# Substitutions in a minibinder against an SCP2 domain-containing protein

The target was a eukaryotic SCP2 domain-containing protein.

Target sequence: MILSSDAVFQKISDGLKGNEAKAKAVNGVFLYKITKDGKAVKEWTLDLKNAKIYEGPAKDVKVDTTLTVSDEDMVDIAVGKLNPQSAFMKGKLKIAGNIMLTQKLAPLLKQADAKL

Starting binder sequence: MTIKERIQLAAYSALKHGGAKDAREYFANTFEALKGEPKSDVDEFFSGFFEELSKRDPEVQRELKRKYLAAQ

All structures and binding outcomes described here were computed, not measured.

## Trial 1: E37D and F45I

Binder loop residue E37 hydrogen-bonded to target S86, touched M89 and formed a salt bridge with K90. F45, in binder helix 3, lay against target F88 and M89. Grafting E37D and F45I onto the starting design greatly loosened its predicted grip.

The variant could not be placed reliably on the target. Aspartate may have fallen short of its polar partners, or isoleucine may have covered less hydrophobic surface than the ring. This trial could not separate the two.

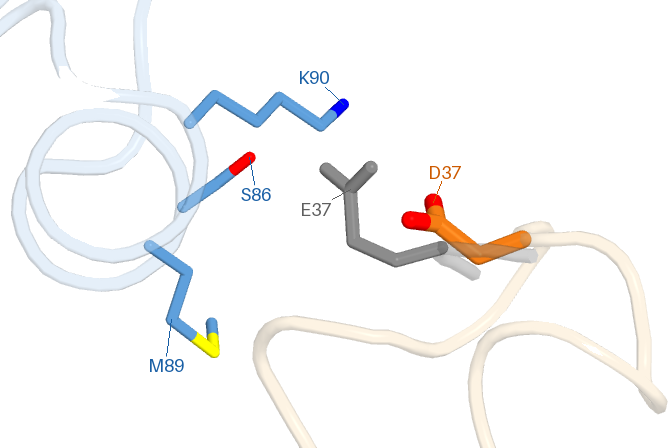
E37D, with the old side chain in gray, the new one in orange, and target S86, M89 and K90 in blue. In every panel, a dashed line is a polar contact in that particular model; only those that persist from model to model count as bonds in the text.

## Trial 2: L15I

L15, in binder helix 1, rested against target M100. For the L15I variant, the interface was predicted to bind worse than that of the working design, still the starting sequence.

Isoleucine kept the M100 contact, but binder E37 lost its packing against target S86. Branching nearer the backbone may have nudged the helices, although the local contacts offered no clear explanation.

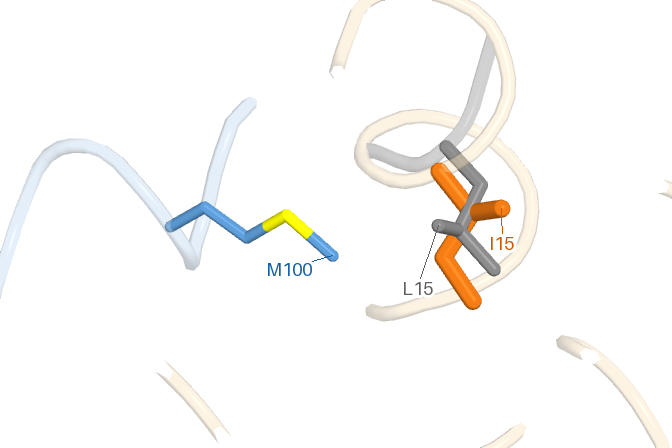
L15I beside target M100.

## Trial 3: D41Y

D41, in binder helix 3, touched target M89. The modelled grip of the D41Y variant loosened sharply.

No dependable binding arrangement emerged. Several binder side chains already surrounded target M89, so there was probably too little room for a tyrosine ring. Losing a negative charge near target K90 may also have mattered.

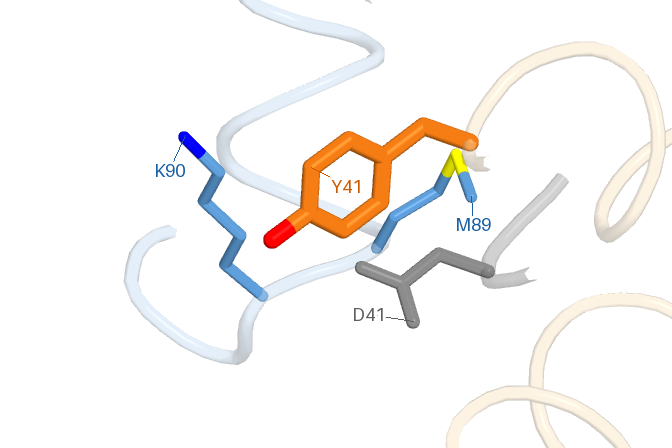
D41Y with target M89 and K90.

## Trial 4: R6Q

R6, in binder helix 1, hydrogen-bonded to the backbone of target M89 and lay against G91. In the R6Q variant, the predicted interaction was weakened.

Glutamine only grazed target F88, M89 and G91, without the hydrogen bond, and binder E37 lost its packing against target S86. Arginine's length and hydrogen-bond donors probably suited this exposed stretch of backbone better.

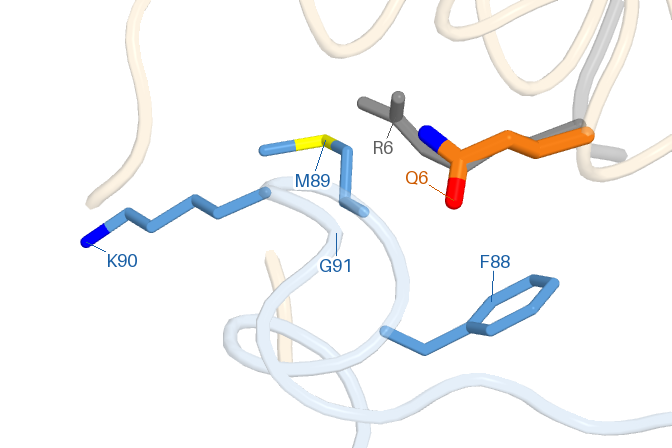
R6Q near target F88, M89, K90 and G91.

## Trial 5: A33Q and E37F

A33, in binder helix 2, touched target Q85 and hydrogen-bonded through its backbone to N83. Binder loop residue E37 engaged target S86, M89 and K90. With A33Q and E37F made, binding was expected to be far poorer.

The binder's position became uncertain. Phenylalanine could supply neither the hydrogen bond nor the salt bridge of glutamate, and glutamine may have crowded a close backbone approach. Either could have contributed.

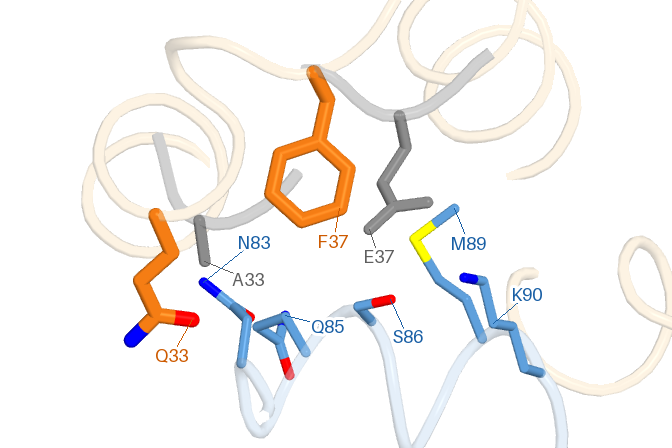
A33Q and E37F with target N83, Q85, S86, M89 and K90.

## Trial 6: L34Y

L34, in binder helix 2, nestled among target Q85, S86 and M89. Relative to the working design, L34Y made the computed interaction much weaker.

Tyrosine gained a hydrogen bond to the Q85 backbone and still touched Q85 and M89, but left S86. Binder R6, A14 and E37 lost their packing against target G91, N98 and S86, respectively. The larger ring seemed to disturb the fit across the interface, at a cost the new bond did not repay.

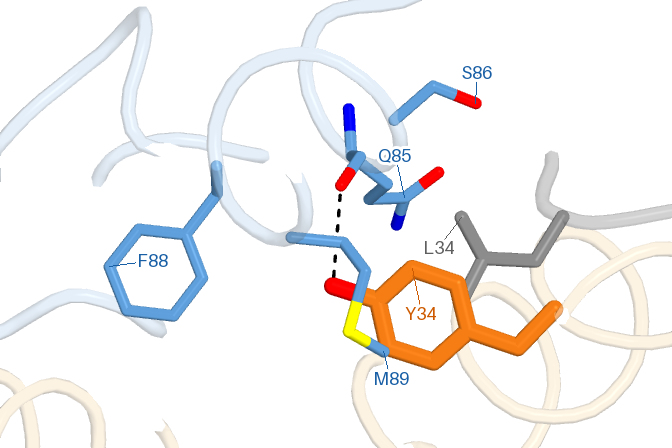
L34Y among target Q85, S86, F88 and M89.

## Trial 7: I3V

I3, early in binder helix 1, leaned on target M89. Grafting I3V onto the working design loosened its predicted grip severely.

Valine still reached M89, but contacts changed elsewhere. Binder R6 and H17 picked up target F88 and N98, and binder S13 hydrogen-bonded to the target I99 backbone. Binder A14, L15 and Y26 lost target N98, M100 and I99, respectively. The smaller side chain may have let helix 1 settle differently, sacrificing hydrophobic packing farther along.

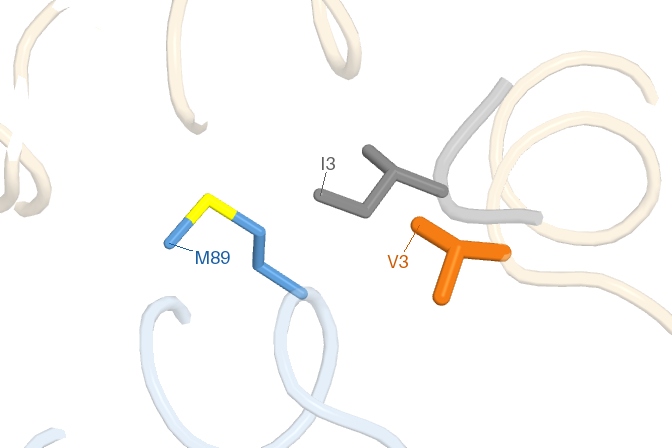
I3V beside target M89.

## Trial 8: A10R and F49Q

A10, in binder helix 1, sat against target F88 and I99, while F49, in binder helix 3, touched target M100. For the variant with A10R and F49Q, the interface was predicted to bind far worse.

The complex could not be modelled with confidence. Both substitutions put polar groups against hydrophobic target surface, and arginine added considerable bulk. That mismatch was a plausible cause, though neither substitution was tested alone.

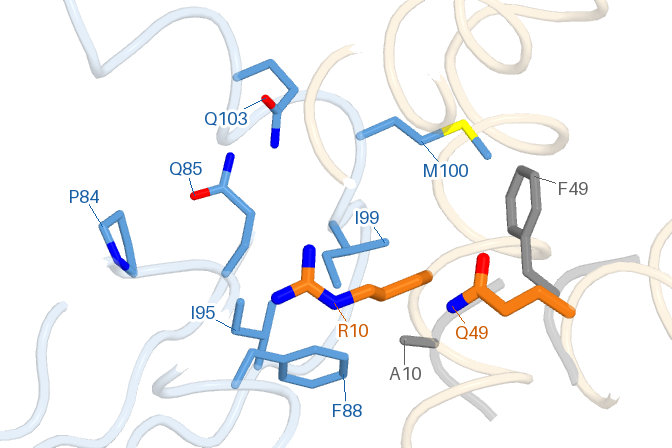
A10R and F49Q laid onto the earlier design's pose, with target residues including F88, I99 and M100.

## Trial 9: A10G

Binder A10 presented its methyl group from helix 1 to target F88 and I99. The modelled grip of the A10G variant neither tightened nor loosened appreciably, and alanine was retained.

Glycine just brushed target G97 and I99. Binder S13 gained packing against G97, while binder D22 lost target M100. The methyl group appeared dispensable, perhaps because a close approach mattered more here than side-chain packing.

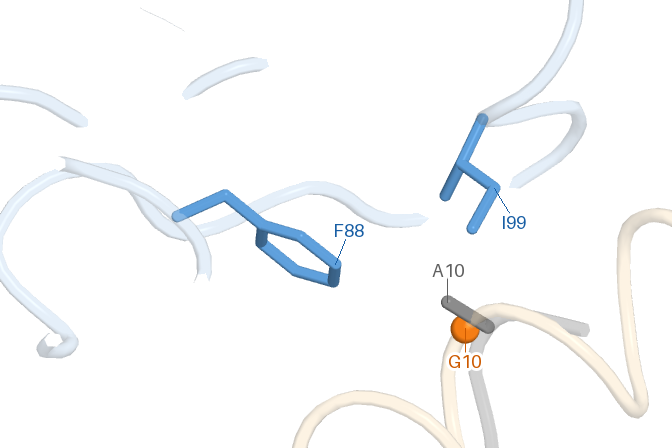
A10G with target F88 and I99.

## Trial 10: Q61F

Q61, in binder helix 4, had no persistent contact with the target. In the Q61F variant, the predicted interaction was strengthened, and this became the working design.

Phenylalanine made no lasting target contact either, so the contacts did not explain the gain. Better packing within the binder was one untested possibility.

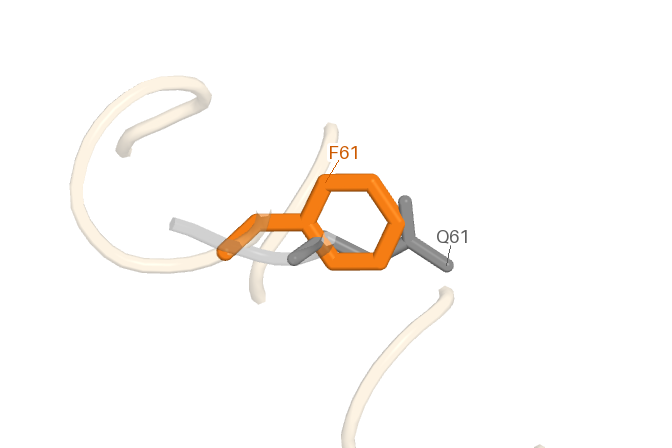
Q61F, with no target residue near enough to be drawn.

## Trial 11: A11V and S13N

In helix 1 of the working design, A11 lightly touched target I99, and S13 hydrogen-bonded to the backbone of target G97. With A11V and S13N made, binding was expected to be better. Both were carried forward alongside Q61F.

Valine settled against target M100, which binder F49 no longer touched. Asparagine lost the hydrogen bond and only skimmed G97. Added hydrophobic cover from helix 1 was a plausible reason for the gain, but the credit could not be assigned to either substitution alone.

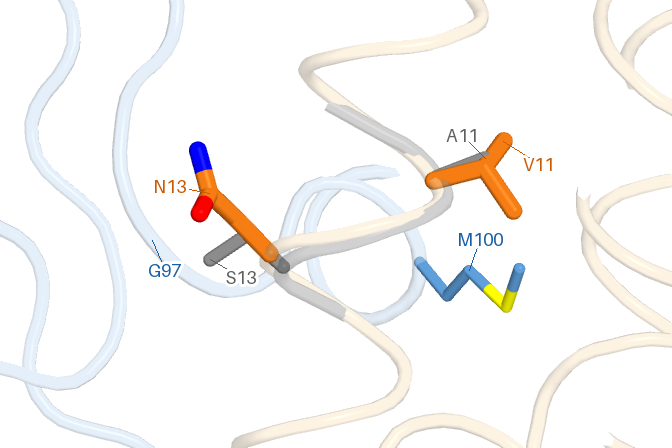
A11V and S13N with target G97 and M100.

## Trial 12: T30S

T30, in binder helix 2, lay against target Q85. Relative to the working design, T30S made the computed interaction much weaker.

Serine hydrogen-bonded to Q85, and the binder shifted. Binder I7 moved from target F88 to M89, binder E37 reached target N83, and binder D41 formed a salt bridge with target K90. Binder V11 and A14 lost target M100 and N98, respectively. Threonine's methyl group probably helped seat the binder in a way the new polar contacts could not replace.

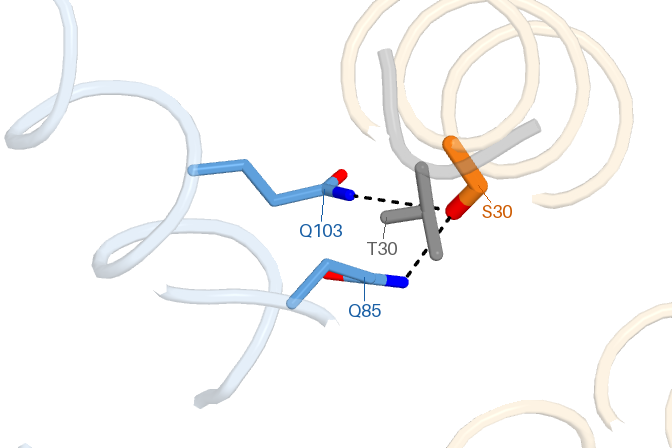
T30S near target Q85 and Q103.

## Trial 13: Y26F and T30S

In binder helix 2, Y26 covered target I99, M100 and Q103, and T30 touched target Q85. Grafting Y26F and T30S onto the working design greatly loosened its predicted grip.

Phenylalanine kept the same partners and added a backbone hydrogen bond to Q103, while serine scarcely reached Q85. Since T30S alone had been very costly, it may have sufficed here, leaving the role of the tyrosine hydroxyl unresolved.

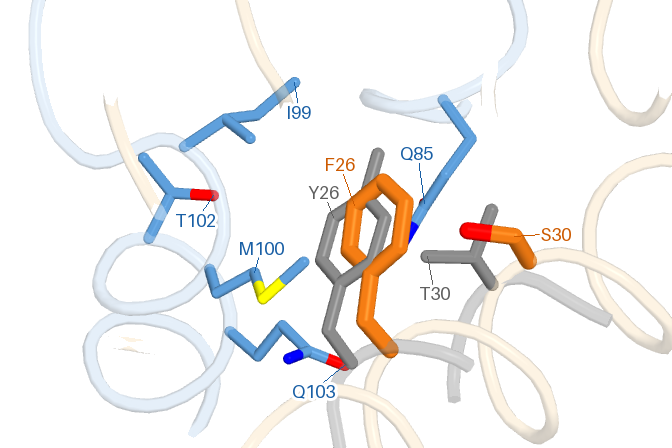
Y26F and T30S with target Q85, I99, M100, T102 and Q103.

## Trial 14: E37D

Binder loop residue E37 still hydrogen-bonded to target S86, touched M89 and paired with K90. For the E37D variant, the interface was predicted to bind far worse.

As in trial 1, no reliable placement was found, this time with binder F45 intact. Aspartate kept the charge but was one methylene shorter, suggesting that the carboxylate needed glutamate's reach to engage S86 and K90.

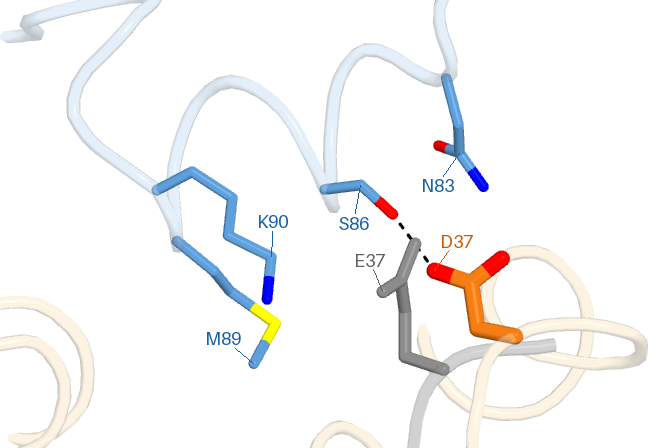
E37D with target N83, S86, M89 and K90.

## Trial 15: A14L and Y26F

A14, in binder helix 1, sat against target N98 and M100. Y26, in binder helix 2, spanned target I99, M100 and Q103. The modelled grip of the variant with A14L and Y26F loosened sharply.

Leucine touched I99 instead, and phenylalanine kept only I99 and Q103. Binder I7 and V11 lost target F88 and M100, and binder D22 lost its salt bridge to target K104. New contacts from binder H17, E25 and T30 to target N98, M100 and Q103, respectively, did not compensate. Leucine's bulk may have disrupted the fit around M100, though Y26F could have contributed.

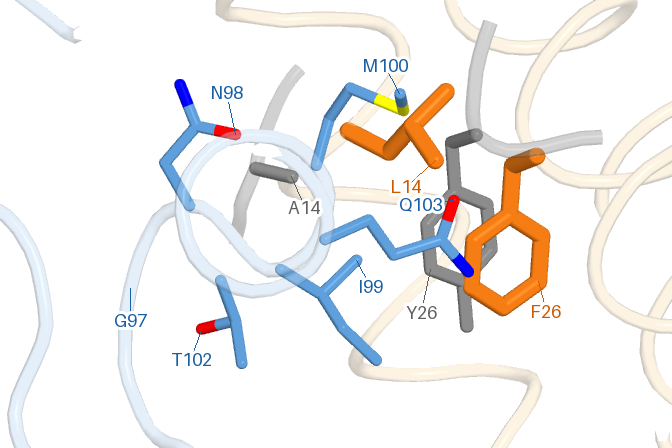
A14L and Y26F with target residues including N98, I99, M100 and Q103.

## Trial 16: N13S and T30S

N13, in binder helix 1, grazed target G97, and T30, in binder helix 2, rested on target Q85. In the variant with N13S and T30S, the predicted interaction was greatly weakened.

The restored S13 touched target I99 and hydrogen-bonded to its backbone, while S30 made only faint contact with Q85. The binder shifted: its H17 met target N98, but its V11, A14 and D22 lost their contacts with target M100, N98 and K104, respectively. The resemblance to trial 12 pointed to T30S, without establishing the effect of N13S.

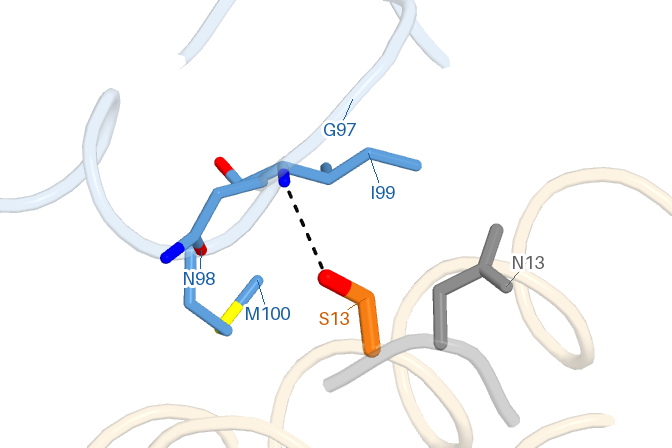
N13S, with the old binder laid onto the new pose, beside target G97, N98, I99 and M100.

## The final design

The best design came from trial 11 and carried A11V, S13N and Q61F. It was predicted to bind far better than the starting design, with a confidently modelled interface.

Final binder sequence: MTIKERIQLAVYNALKHGGAKDAREYFANTFEALKGEPKSDVDEFFSGFFEELSKRDPEVFRELKRKYLAAQ

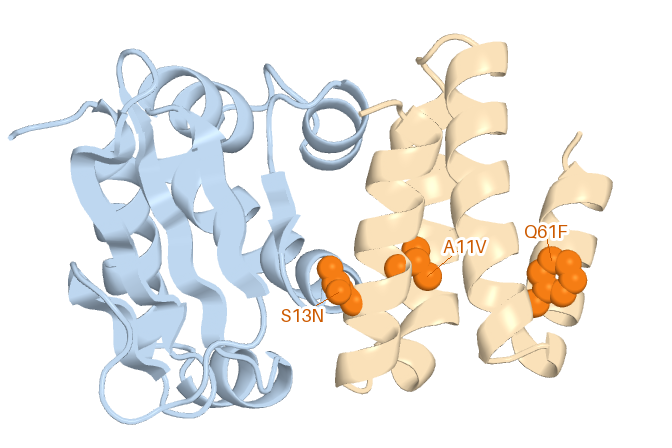
The final complex, with the target in pale blue, the binder in pale orange and the side chains that differ from the start as orange spheres.

## What this target wants from a binder

The predictions favored closely fitted hydrophobic cover over two target patches. Binder I3, I7, L34 and F45 covered the patch at target F88 and M89, while binder A10, V11, A14, A23 and Y26 covered the one at target I99 and M100. Binder position 10 suited a small residue, either alanine or glycine. V11 and N13 were favored as a pair, and F61 helped without steady target contact.

Around these patches, the predictions favored long polar side chains: arginine at binder position 6 for the target M89 backbone, and glutamate at position 37 for target S86 and K90. Binder D22 and E25 also paired with target K104 in the final model, though neither was varied. Against target Q85, threonine was preferred to serine at binder position 30.

The predictions disfavored tyrosine at binder positions 34 and 41, shortening at positions 3, 6, 30 and 37, and isoleucine in place of L15. Even conservative substitutions could be very costly, and new hydrogen bonds did not rescue variants that lost the established packing.